# A nanobody against a Bacteroidales IS200-like transposase domain

This site on a Bacteroidales transposase IS200-like domain-containing protein mixes proline and aromatic rings with charged side chains and exposed backbone. A binder has to cover the nonpolar surface without stranding polar groups away from water or a partner. All structures and binding effects here are computed rather than measured, and may be mistaken.

Target sequence: MEEKHYTQRKTPRAYFHNYDAGNYFITICTAFKKHYFGEIYHDKMTLSPIGEYCKMQWEQLTAHYPYATVPLFVVMPNHVHAIVCVEKEKNKARYRPTLGIVVGGIKREVSMFARHHGFDFGWQARYHDHIIRNSEDCNRVAEYIENNVARWQQDCFYG

Starting nanobody: QWQLVESGGGLVQAGGSLRLSCTASGRTFSGYYMGWYRQTAGNEREWVAFISNSGRTFYADSVKGRFTISRDNAKNTVYLQMNSLKPEDTAVYYCARFPQVRRLYGFRFYWGQGTPVTVSS

Structure prediction before any mutation:
Amino acid sequence: MEEKHYTQRKTPRAYFHNYDAGNYFITICTAFKKHYFGEIYHDKMTLSPIGEYCKMQWEQLTAHYPYATVPLFVVMPNHVHAIVCVEKEKNKARYRPTLGIVVGGIKREVSMFARHHGFDFGWQARYHDHIIRNSEDCNRVAEYIENNVARWQQDCFYG
Amino acid sequence: QWQLVESGGGLVQAGGSLRLSCTASGRTFSGYYMGWYRQTAGNEREWVAFISNSGRTFYADSVKGRFTISRDNAKNTVYLQMNSLKPEDTAVYYCARFPQVRRLYGFRFYWGQGTPVTVSS
């Protein structure tokens, strides 16, 4: 029987699961969960200057790391969720780039921006990653990211 | 209490220019970042430009090279000079005061009432 999902056609999430790549769900938090990136008011996100720069870094990630793509991400007041795909065939370097290199690069760029502009800013150390293993897992993660702003008050980072 | 009042919006043909002003009443805003956002019906407010308390600026890619933000702290006024206007710049433009990050607990953006800008082709 043919499966018909409006959400799957509108959001081709199985399209994000690349069998020739590592597919990761990433969470990066600000220091002490401070709302450095902006605010949510009436279910609408408004990004601070640091939040806008952070968003631009995620949008431009593949320009800096050609072997990595970010099909979906969200910048929340105190954290970022992203799907990151690291593709083997686009990586021509002799060493294996790790997810840590990509995440560390974005964290560094945002921190440098904040320092240059005189903002008090910090990240929580490290990041959390979850390997996306199949299309059903990918769909659950994508749905979570797409609704994160609307469900901010129920989020474990709310505060 | 303080309030922000935007002015200078209106109807302009594509390729034209407008200068928006945002004046604060009450306390000075010299110690604060200031910014411009814009909003079309049914959409979230979109960032346009920020200016730091020391005058450092940065811009959204869609307006870089065409728009210039500046401030006059003695007049409690921030400006947005908009050149080479395009129909997609049509929006209500809002001035915002952005407090220091350490005060984000109990913080909200302080917005003006907005000034409409229409760019016709």

Numbering runs sequentially along each chain, not by an antibody scheme. Residues belong to the binder unless identified as the target's. Each step modifies the incumbent, the best design so far.

## The CDR loops and the target's helices

At the outset, F50 and F58 of CDR2 and F98 of CDR3 gather around target P49, while Y33 of CDR1 lies against target H117 and F119. Framework residues and F109 cover the neighboring strands.

In step 1, the R56I/F98I/Y105P variant is predicted to engage the target less strongly than the starting design. Beforehand, R56 in CDR2 hydrogen-bonds to the backbone of target H116, F98 meets target P49, and Y105 in CDR3 leans on target K34. The variant cannot be placed reliably, and no single substitution can be blamed.

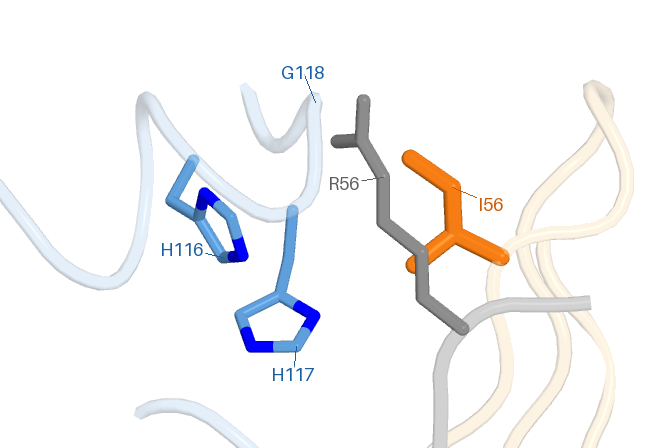
R56I, with the old side chain in gray, the new one in orange, and target H116, H117 and G118 in blue. These views use one predicted model apiece and draw its polar contacts as dashes; some don't hold up in repeat predictions, and the text doesn't count them.

With the incumbent as the baseline, R56I/V101T in step 2 leaves predicted affinity about level and is not kept. I56 gives up the hydrogen bond and grazes target H117, while CDR3 position 101 trades packing against target Y36 for a faint touch on target D120. Framework E44 gains a hydrogen bond to the backbone of target M45, which may compensate.

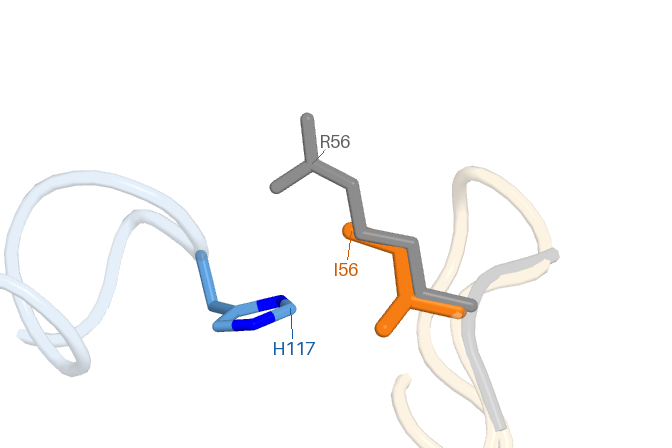
R56I beside target H117, with the old binder laid onto the new pose.

Taken together, Y33P/F58V/L104F in step 3 appears to disfavor binding in the model, and no dependable pose emerges. L104 in CDR3 has no steady contact to lose, but the rings of Y33 and F58 cover target P49, F113, H117 and F119 between them. Proline and valine probably cannot span that surface.

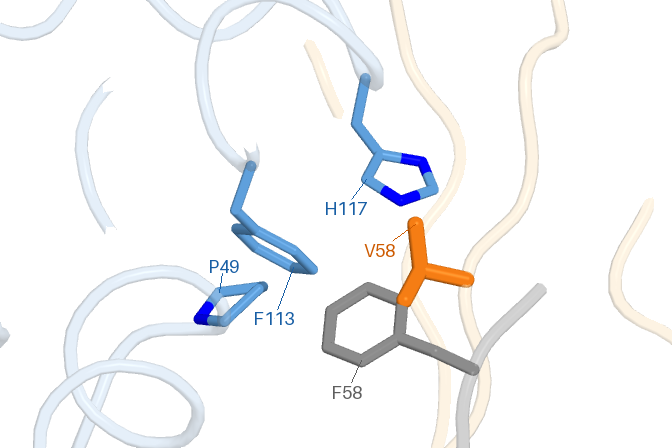
F58V with target P49, F113 and H117.

Given G31S in step 4, the model expects diminished binding. This CDR1 glycine has no persistent partner and the variant's placement is uncertain, so the contacts do not explain the loss.

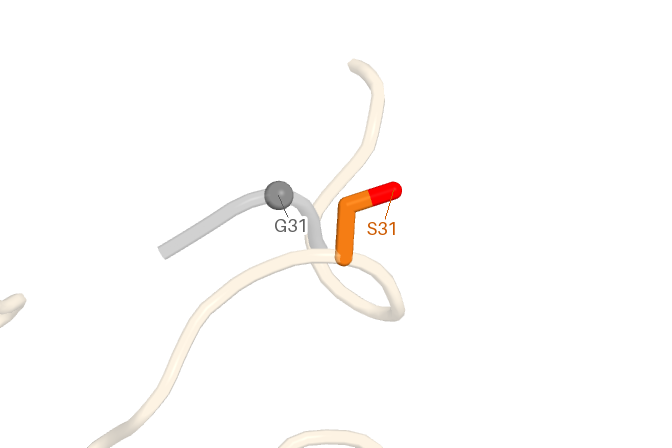
G31S, with no target residue close enough to draw.

Applied to the incumbent in step 5, R108S is predicted to disfavor binding, with no clear pose. R108 in CDR3 only brushes target E39 and Y41, though its positive charge may complement the glutamate without close packing.

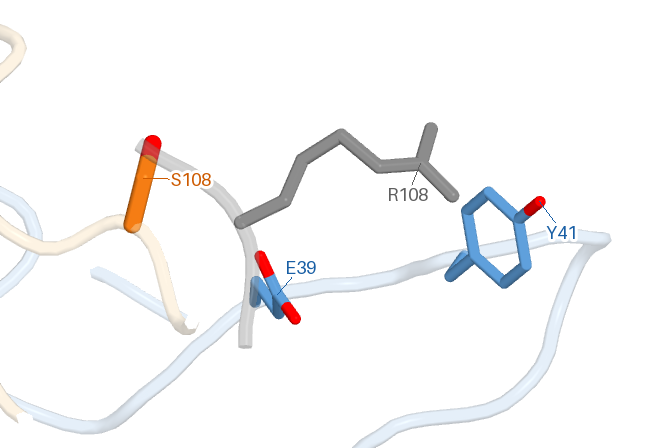
R108S with target E39 and Y41.

Step 6, R56Q/F58V/R108W, gives a computed loss in affinity, again without a trustworthy pose. It removes the arginine bonded to target H116, the ring against target P49, F113 and H117, and the charge near target E39. Any of these could matter, and the starting design remains the incumbent.

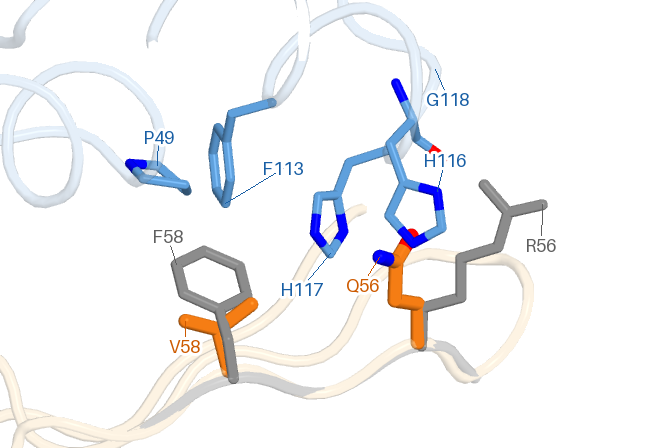
F58V and R56Q with target P49, F113, H116, H117 and G118, the variant laid onto the earlier design's pose.

## CDR2, CDR3 and the rim of the site

In step 7, the R56I/P99E/Y105P variant is predicted to engage the target far more strongly, and it becomes the incumbent. I56 exchanges the hydrogen bond to target H116 for packing against target H117. Where Y105 meets target K34, P105 rests on target H35 and forms a backbone-to-backbone hydrogen bond with it. Nearby, Q100 now lies against target D120 and bonds to its backbone, and F107 reaches target Y36.

Position 99 has no steady contact before or after. Removing one proline and adding another plausibly reshapes CDR3, but no substitution is isolated, and R56I and Y105P also appear in the losing variant of step 1.

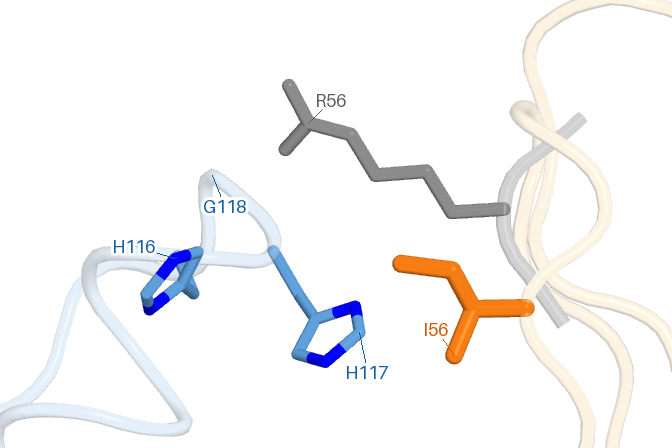
R56I with target H116, H117 and G118.

Relative to this incumbent, I56L in step 8 keeps predicted affinity near baseline. Leucine touches target H116 as well as H117 without evident benefit, suggesting that either aliphatic shape serves. I56 stays.

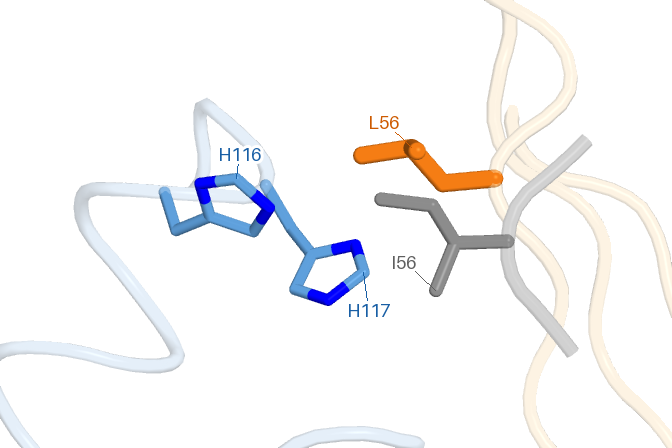
I56L with target H116 and H117.

On its own, S52R in step 9 appears roughly binding-neutral in the model and is set aside. This CDR2 serine skims target H117, and arginine adds only a light touch on target G118. F50 and F98 gain target F119, but Y33 loses its packing against target H117, and F107 exchanges target Y36 and I50 for G38. These shifts may cancel.

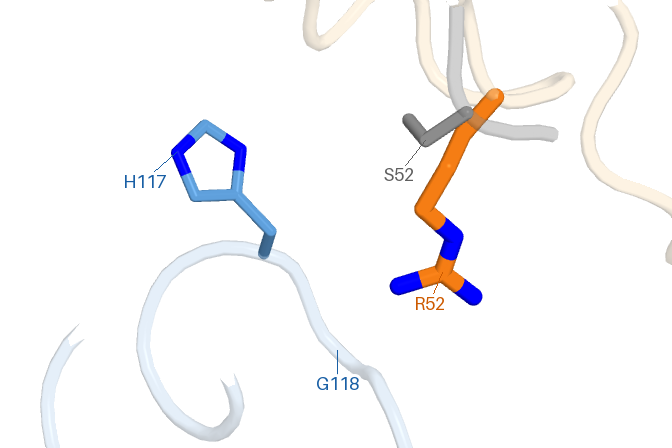
S52R near target H117 and G118, with the old binder laid onto the new pose.

## Along the target's strands and adjoining loop

Given L104P/F109K in step 10, the model expects greatly diminished binding and finds no reliable pose. In the incumbent's CDR3, L104 meets target K34, and F109 spreads across target G38, E39, T46, L47 and S48. Lysine is probably a poor replacement for that broad ring, even with a glutamate nearby, although the added proline could also distort the loop.

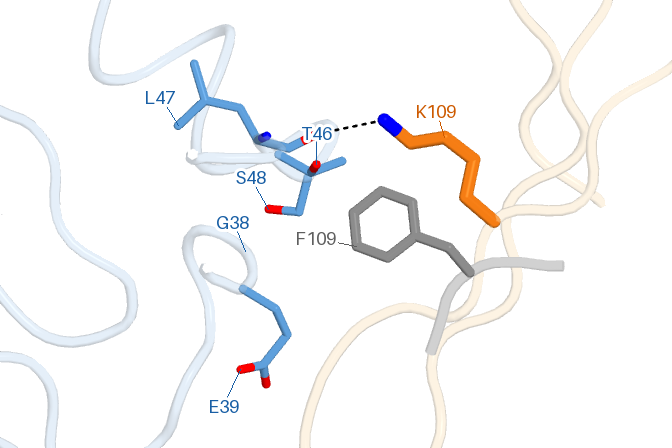
F109K with target G38, E39, T46, L47 and S48.

Applied in step 11, G31S/V101T favors predicted binding and is carried forward. V101 has no steady contact in the incumbent, whereas T101 hydrogen-bonds through its backbone to target K34. Position 31 still has no regular partner. F50 gains target F119, and F107 moves from target Y36, I50 and F119 to G38.

Because the new bond uses backbone, threonine may act through loop conformation. G31S alone loses in step 4, and V101T belongs to a neutral pair in step 2, so their effects seem to depend on the surrounding sequence.

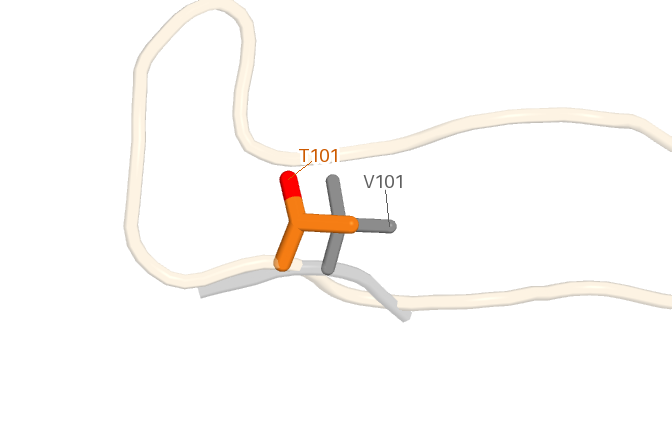
V101T, with no target residue close enough to draw.

## Around target P49, H117 and F119

Step 12, F98I, brings a computed gain in affinity and joins the incumbent. Isoleucine keeps the contact with target P49. Y33 now reaches that proline too, and its hydrogen bond shifts from the backbone of target H117 to the side chain. In the framework, W47 gains target M56, while Y37 loses target T46 and its bond to the backbone of target L47. The smaller hydrophobe may let Y33 settle closer, though it does not ensure a gain in every background, as step 1 shows.

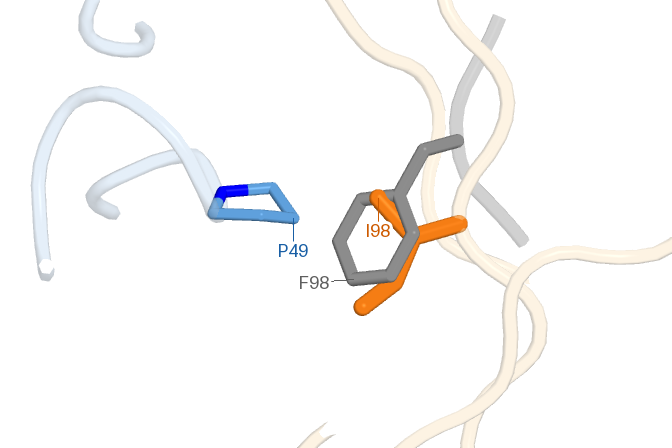
F98I with target P49.

In step 13, the F58I variant is predicted to engage the target about as strongly as the incumbent, so F58 stays. Isoleucine retains target Y53 and F113, loses target E52 and M56, and picks up target H117. Aromaticity seems dispensable here. The smaller valine appears only in combinations, so its own effect is unknown.

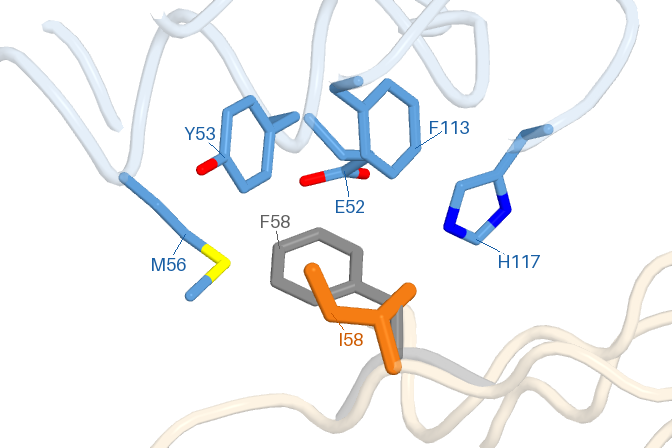
F58I with target E52, Y53, M56, F113 and H117.

Against the same baseline, Y33F/S52G in step 14 lowers predicted affinity. F33 still covers target P49, H117 and F119, but lacks the hydroxyl that bonds to the histidine. G52, like serine, only grazes target H117. The lost hydrogen bond is the likelier cause, although glycine could also loosen CDR2.

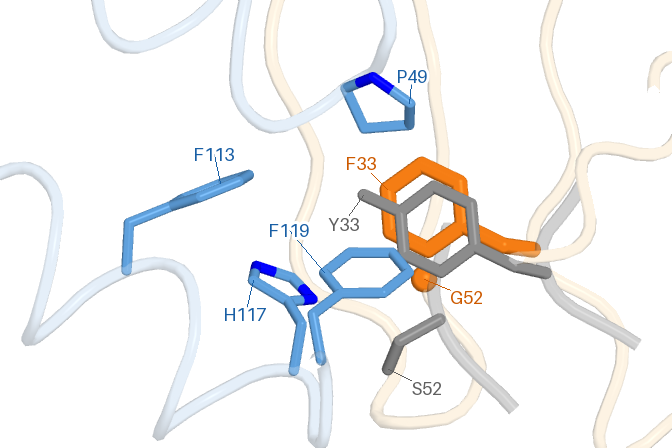
Y33F and S52G with target P49, F113, H117 and F119.

As a pair, F50L/Q100R in step 15 appears to disfavor binding sharply in the model, leaving no credible pose. In the incumbent, F50 sits against target P49 and E52, while Q100 lies along target F119 and D120 and bonds to the latter's backbone. Leucine may underfill the first space, and arginine may be too long for the second despite its complementary charge. The two effects cannot be separated.

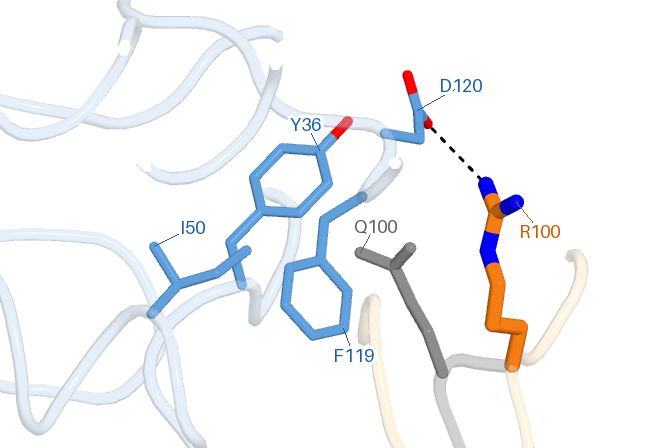
Q100R with target Y36, I50, F119 and D120.

## The whole interface

The best design is that of step 12, carrying G31S/R56I/F98I/P99E/V101T/Y105P. It is predicted to bind far better than the starting nanobody, with a confidently modelled interface.

Final sequence: QWQLVESGGGLVQAGGSLRLSCTASGRTFSSYYMGWYRQTAGNEREWVAFISNSGITFYADSVKGRFTISRDNAKNTVYLQMNSLKPEDTAVYYCARIEQTRRLPGFRFYWGQGTPVTVSS

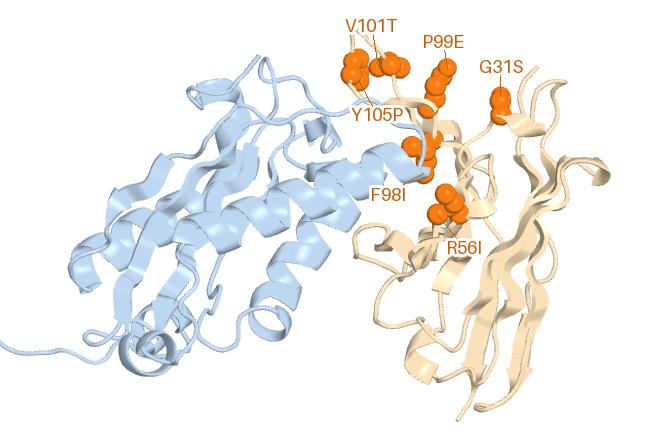
The final complex, with the target in pale blue, the binder in pale orange, and side chains that differ from the start as orange spheres.

The predictions favor hydrophobic cover over target P49, supplied by Y33, F50, I98 and F107, with isoleucine preferred to phenylalanine at 98. Tyrosine suits position 33, where it both packs and hydrogen-bonds to target H117. Position 56 accepts isoleucine or leucine, and 58 accepts phenylalanine or isoleucine. Framework W47 covers target E52 and M56, and E44 forms a salt bridge with target K44, although neither position is varied.

In CDR3, the predictions favor E99 and P105 in combination with I56, and T101 in combination with S31. The resulting loop uses Q100 to bond to the backbone of target D120, the G106 backbone to bond to target E39, and F109 to cover target T46.

The changes to avoid, mostly judged from combinations, are removing the Y33 hydroxyl, shrinking F50, putting a positive charge at 100 or 109, adding proline at 104, and replacing R108. Overall, the modelled site favors well-fitted nonpolar side chains at its center and precisely placed hydrogen bonds around them.